# Side-chain substitutions in a nanobody against a helix-turn-helix protein

A glutamate sits directly beside an isoleucine and a leucine on one helix of the target, a helix-turn-helix domain-containing protein from Acetobacteraceae. A nanobody was varied against this protein, with each mutant made from the best design so far. All structures and outcomes were computed rather than measured, and real binding may differ.

Target: MTASTPPRRGAPARPPAKLLTIRQTAEILSVCDKTVRRLIAAEVLRALRVGRSLRVSEADLQVYLARCREGDTHVR

Starting nanobody: QVQLVETGGGLVQAGGSLRLSCATSGFTFSLRSMGWYRQAPGKERELVASINVFGKANYADSVKGRFTISRDNAKNTISLEMNSLKPDDTAVYYCNINYYPGGDNDNWGQGTQVTVSS

Predicted starting complex, target first:
Amino acid sequence: MTASTPPRRGAPARPPAKLLTIRQTAEILSVCDKTVRRLIAAEVLRALRVGRSLRVSEADLQVYLARCREGDTHVR
Amino acid sequence: QVQLVETGGGLVQAGGSLRLSCATSGFTFSLRSMGWYRQAPGKERELVASINVFGKANYADSVKGRFTISRDNAKNTISLEMNSLKPDDTAVYYCNINYYPGGDNDNWGQGTQVTVSS
């Protein structure tokens, strides 16, 4: 069981992700904040909660954009 | 720290073609709108082409139909294919992040000189 222990906050398996606000994410995608929230609610764009705020990691935004460029997002 | 290295400039006769390349580092390239800028002697630097995070390009009217911007997110590069070059295209060409809010960039590379003779 020890090999499957979740990583602790102080020992990430990868470099710490830069977290973006909803506004910063919207600016990168050239959409409004409401659109970003809709993408998160639809689980198309992954987000996490930091206190009372939603944040989008740069890594997760890169995954979303890669899917857009591959044509997975024609349904929008 | 942001680094931008432009290559591919040179001397070319009017009507000729060049391909510029820009190698970048120090930022998350795939999350930035990028641009090619140019500055002729005695003039301000101007944006000639940009490409957003989805790969959509926009062009200044003076180069539309003649220049093509592209990006390679795997190599962290952007390119500018320049065709039907005119003497008015003579300038130093720079790449950079295309900052929408109007902030000044302090991370300019040395640029690459393009000289178009008639």

Residues are numbered sequentially along each chain, not by an antibody scheme. The starting nanobody could not be placed reliably on the target.

1. Phe54Tyr made for a worse predicted binder. The substitution added a hydroxyl to an aromatic ring in the binder's CDR2. Neither version had a dependable pose, so no contact explained the decline, and the starting design stayed.

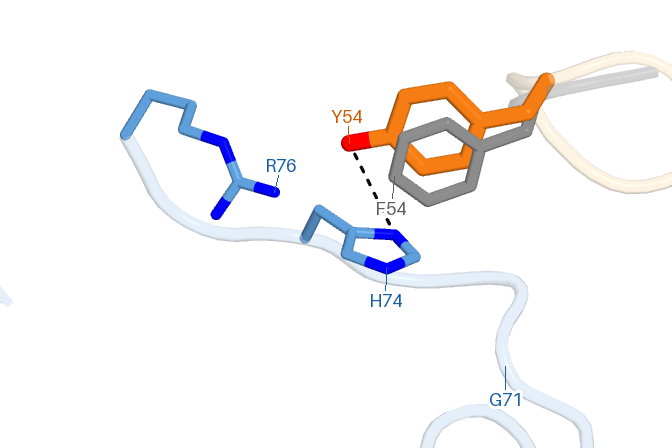
Phe54Tyr near target Gly71, His74 and Arg76, with the old binder laid onto the new pose, the old side chain gray, the new one orange and target residues blue. Each close-up shows one of several predicted models, with close polar atoms joined by dashes; the text counts only contacts that most of the models share.

2. The Leu31Ile + Phe54Tyr + Tyr100Leu + Pro101Ser mutant was predicted to bind more strongly, and a defined pose emerged. In CDR1, Ile31 lay against target Glu58, Leu61, Gln62 and Leu65. Binder Tyr54 rested on target Leu29 and Leu65 and hydrogen-bonded to the Leu29 backbone. In CDR3, Leu100 grazed target Glu27, while Ser101 hydrogen-bonded to it. All four substitutions were carried forward, though none could be credited individually.

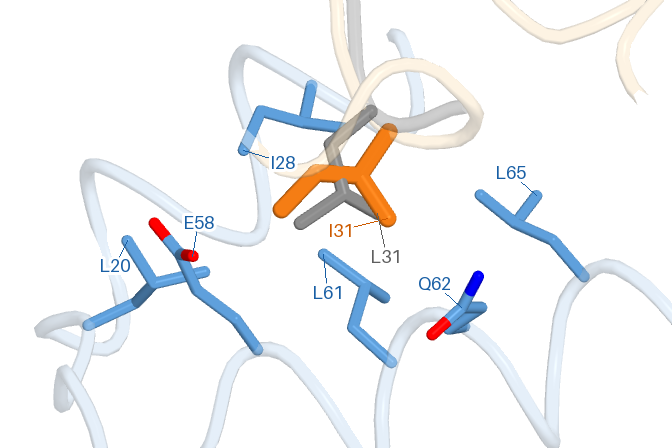
Leu31Ile among target Glu58, Leu61, Gln62 and Leu65.

3. With Asp104Pro, binding was expected to be poorer. The CDR3 aspartate had no lasting contact with the target, yet the mutant's placement became uncertain. Proline restricts the backbone and may have disturbed the loop's shape. Asp104 was retained.

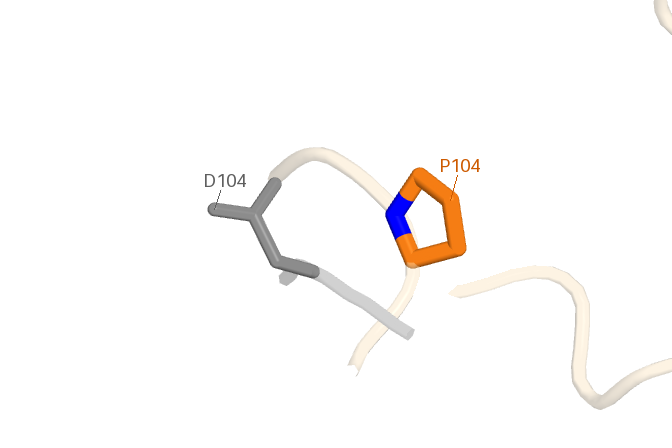
Asp104Pro laid onto the earlier pose, with no target residue near enough to draw.

4. For Gly103Glu, the prediction was far better binding, and the substitution was kept. Neither residue at this CDR3 position touched the target consistently. However, binder Leu100 gained packing against target Gln24 and Ile28, and binder Ser101 gained a backbone hydrogen bond to Glu27, while binder Arg32 lost its salt bridge to target Glu58. Replacing a flexible glycine may have settled the loop against the helix.

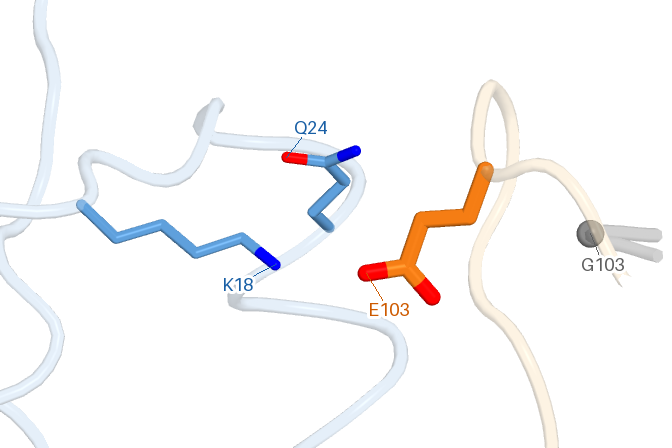
Gly103Glu near target Lys18 and Gln24, with the old binder laid onto the new pose.

5. Asp104Pro, tried again with Glu103 present, made for a far worse predicted binder. The aspartate still had no regular partner, and the mutant again lacked a reliable pose. Failure in both backgrounds suggested that CDR3 tolerated proline poorly here.

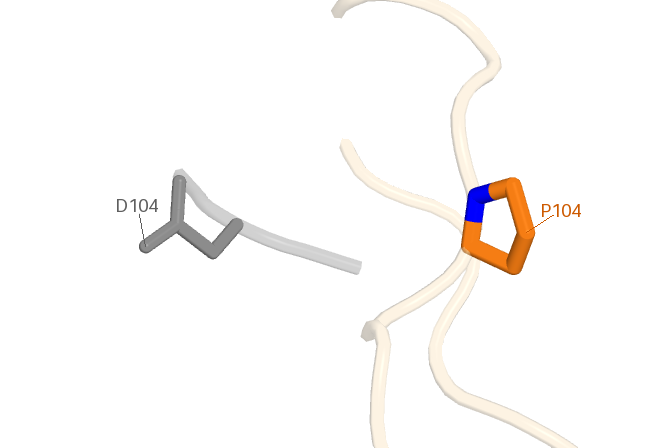
Asp104Pro superimposed on the earlier pose, too far from the target for any of its residues to be drawn.

6. The Ser101Ala mutant was predicted to bind far less strongly than the best design so far. Binder Ser101 had made backbone hydrogen bonds to target Gln24 and Glu27, plus a side-chain bond to Glu27. With alanine, no convincing pose remained. Because alanine lacks only the hydroxyl, that group's bond to the carboxylate probably helped anchor CDR3.

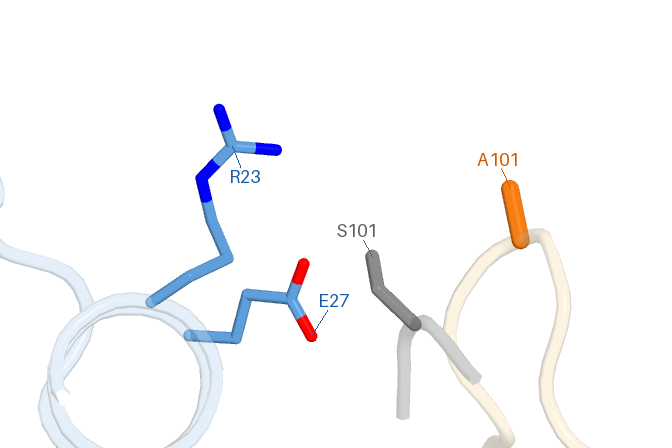
Ser101Ala laid onto the earlier pose, beside target Arg23 and Glu27.

7. With Ile31Leu, binding was expected to be poorer. Leucine still met target Glu58, Leu61 and Gln62 but lost Leu65, and new packing of binder Thr28 against Gln62 did not compensate. The two side chains differ only in branching, so isoleucine's shape appeared to fit this helix face better.

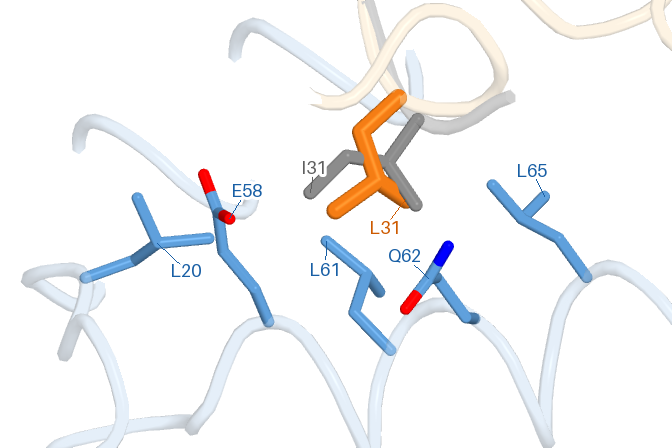
Ile31Leu surrounded by target Leu20, Glu58, Leu61, Gln62 and Leu65.

8. For Tyr99Lys, the prediction was better binding, and the lysine was carried forward. The substitution exchanged an aromatic ring in CDR3 for a flexible, positively charged chain. Neither residue engaged the target steadily, so the contacts left this gain unexplained.

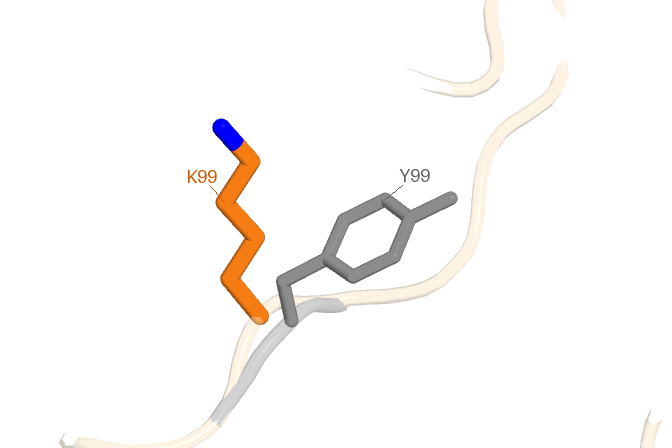
Tyr99Lys, with no target residue close enough to show.

9. Leu100Tyr made for a worse predicted binder. Binder Leu100 had rested on target Gln24 and Ile28. Tyrosine kept both contacts, reached Leu20 and Glu27, and hydrogen-bonded to Lys18. These additions did not explain the decline, though fitting the larger ring may have carried a cost. Leucine stayed.

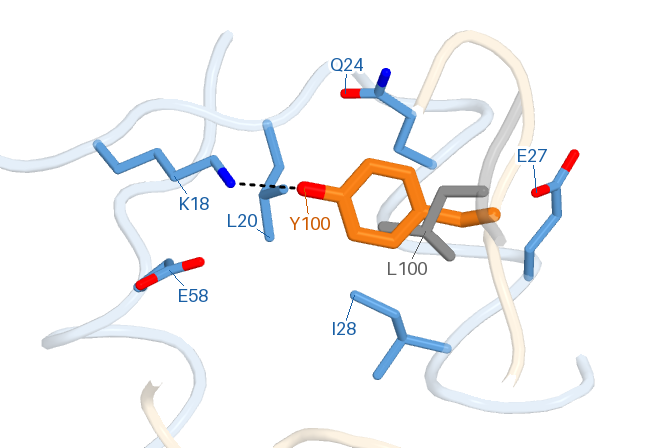
Leu100Tyr among target Lys18, Leu20, Gln24, Glu27 and Ile28.

10. The Ile31Leu + Tyr54Phe + Ser101Pro + Glu103Gly mutant was predicted to bind far less strongly. Binder Leu31 lost target Leu65. Binder Phe54 gave up the hydrogen bond to target Leu29 while adding contacts with Leu65, Cys68 and Val75. In CDR3, Pro101 lost the serine's hydrogen bonds, and Gly103 lost a salt bridge to target Lys18 that Glu103 had formed by this stage. Binder Leu100 also left target Gln24 and Ile28, and binder Ser30 lost its backbone bond to Arg69. No single substitution could be assigned the whole decline.

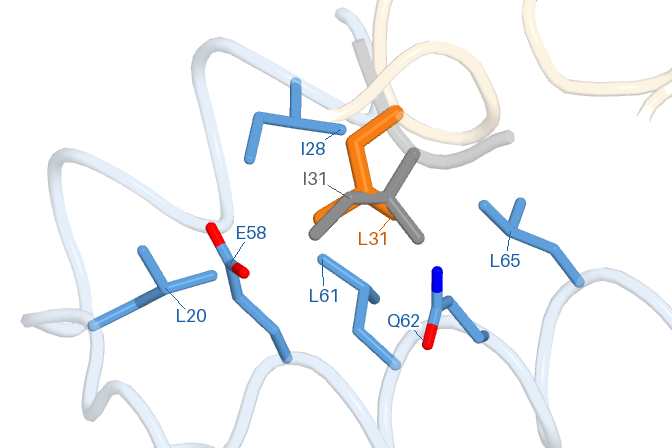
Ile31Leu near target Ile28, Glu58, Leu61, Gln62 and Leu65.

11. With Ser30Ala, binding was expected to be comparable. This CDR1 serine had hydrogen-bonded to target Gln62 and made a backbone bond to Arg69, whereas alanine only brushed Gln62, Leu65 and Arg69. Those bonds therefore seemed dispensable, but without a gain Ser30 stayed.

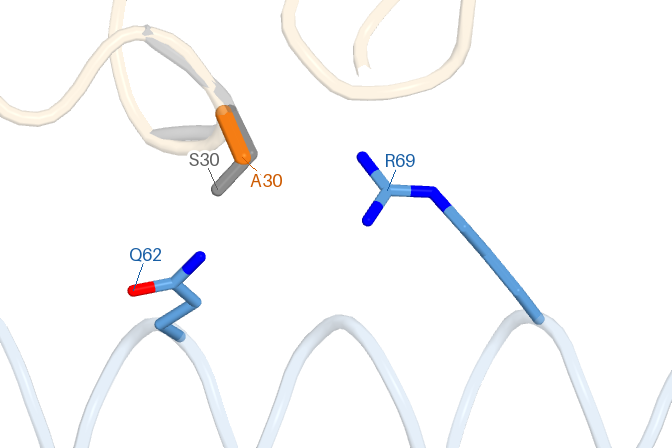
Ser30Ala beside target Gln62 and Arg69.

12. For Ser30Asn, the prediction was essentially unchanged binding, and serine again remained. Asparagine, also polar, preserved the hydrogen bond to target Gln62 but not the backbone bond to Arg69. Together with alanine, it suggested some freedom among small side chains here.

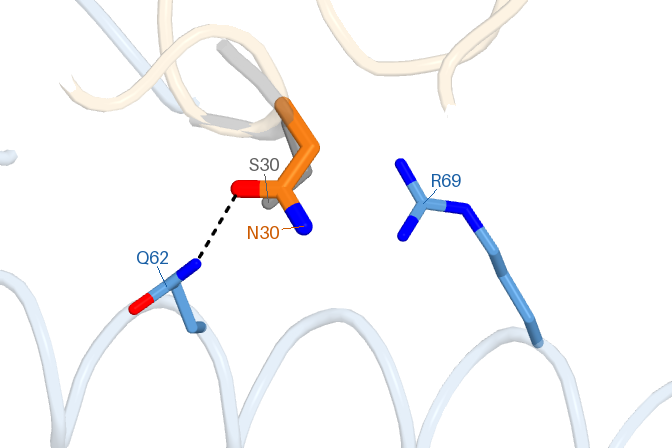
Ser30Asn beside target Gln62 and Arg69.

13. Leu100Val made for about as good a predicted binder and was not adopted. The shorter valine kept contact with target Gln24 and traded Ile28 for Glu27. Considered alongside tyrosine, this suggested that a modest aliphatic side chain mattered more than its exact partners.

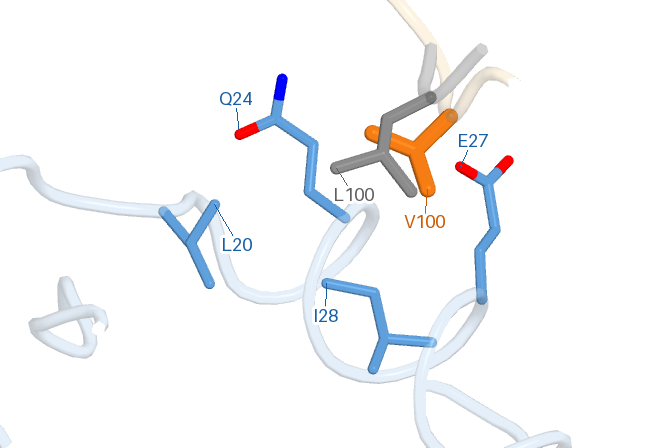
Leu100Val near target Leu20, Gln24, Glu27 and Ile28.

14. The Ile31Leu + Tyr54Phe + Leu100Phe + Ser101Phe mutant was predicted to bind far less strongly. Binder Leu31 again missed target Leu65, and binder Phe54 again exchanged a hydrogen bond for wider nonpolar contact. In CDR3, Phe100 lay against target Glu27 and Ile28, while Phe101 had no stable partner. Losing the serine's bonds plausibly contributed, given Ser101Ala, but the effects were not separated.

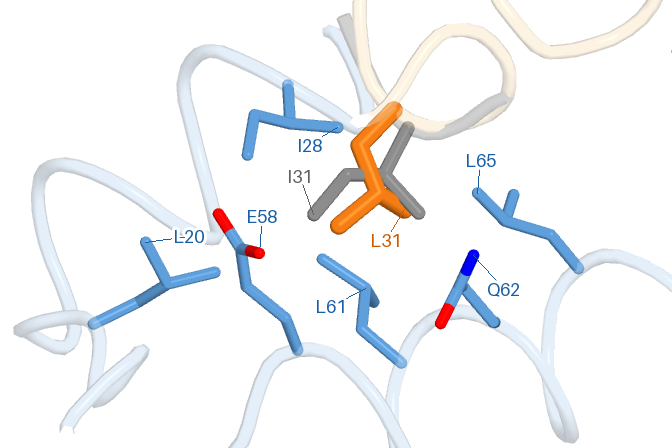
Ile31Leu with target Leu20, Glu58, Leu61, Gln62 and Leu65.

15. With Ser30Gly + Val53Leu + Ser101Gly + Glu103Gln, binding was expected to be far poorer. In CDR2, Val53 had nestled against target Ile28 and Leu65 and made a backbone hydrogen bond to Arg69. The mutant enlarged that residue and removed both serine hydroxyls and the charge facing target Lys18. It could not be placed with confidence, so the cause remained unresolved.

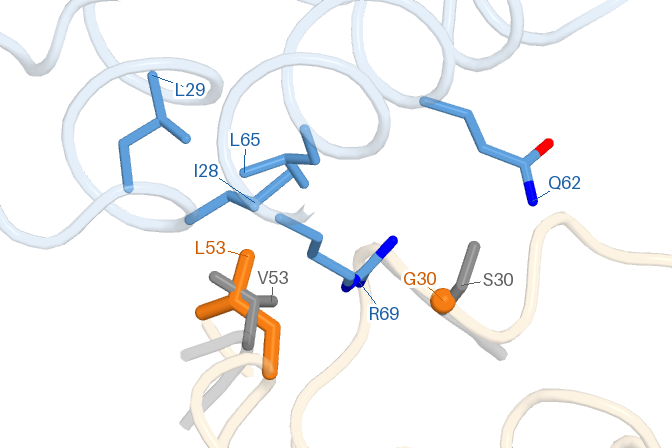
Val53Leu and Ser30Gly near target Ile28, Leu29, Gln62, Leu65 and Arg69.

16. For Ser30Tyr + Leu100Phe + Ser101Leu + Glu103Lys, the prediction was far worse binding. Larger side chains replaced the binder's two hydrogen-bonding serines and its leucine, and a positive charge replaced the partner of target Lys18. Crowding, lost bonds or repulsion could each have contributed, but there was no trustworthy pose to distinguish them.

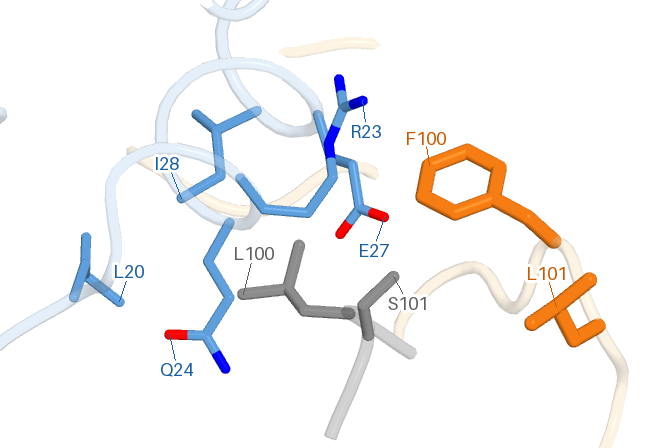
Leu100Phe and Ser101Leu laid onto the earlier pose, near target Arg23, Gln24, Glu27 and Ile28.

The best design overall was mutant 8, carrying Leu31Ile + Phe54Tyr + Tyr99Lys + Tyr100Leu + Pro101Ser + Gly103Glu. It had a confidently modelled interface and was predicted to bind far better than the starting nanobody.

Final nanobody: QVQLVETGGGLVQAGGSLRLSCATSGFTFSIRSMGWYRQAPGKERELVASINVYGKANYADSVKGRFTISRDNAKNTISLEMNSLKPDDTAVYYCNINKLSGEDNDNWGQGTQVTVSS

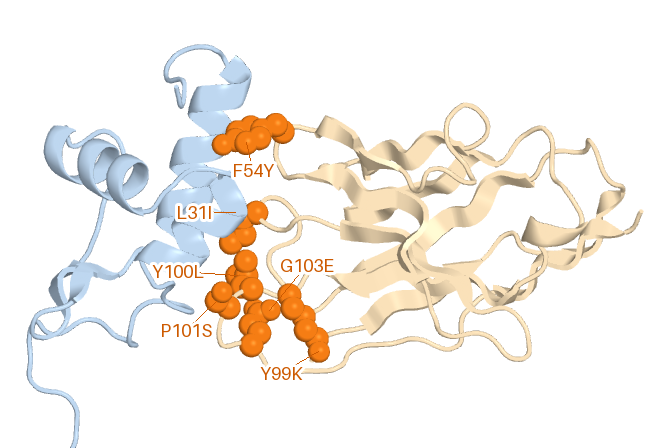
The final complex, with the target pale blue, the binder pale orange and side chains that differ from the start as orange spheres.

In CDR1 and CDR2, the predictions favored nonpolar packing edged by hydrogen bonds. Binder Ile31 fitted around target Leu61 and Leu65, Val53 covered target Ile28 and Leu65, and Thr28 and Ser30 bonded to target Glu58 and Gln62, respectively. Position 30 also accepted alanine or asparagine. Binder Tyr54 bonded to the target's Leu29 backbone, although its substitution was unfavorable alone in the starting design.

In CDR3, they favored leucine or valine at 100, a serine hydroxyl at 101 for target Glu27, and glutamate at 103 near target Lys18. Lysine was preferred to tyrosine at 99 despite having no steady partner. The binder substitutions to avoid, by these predictions, were leucine at 31, tyrosine at 100, proline at 104 and those that removed the hydroxyl at 101.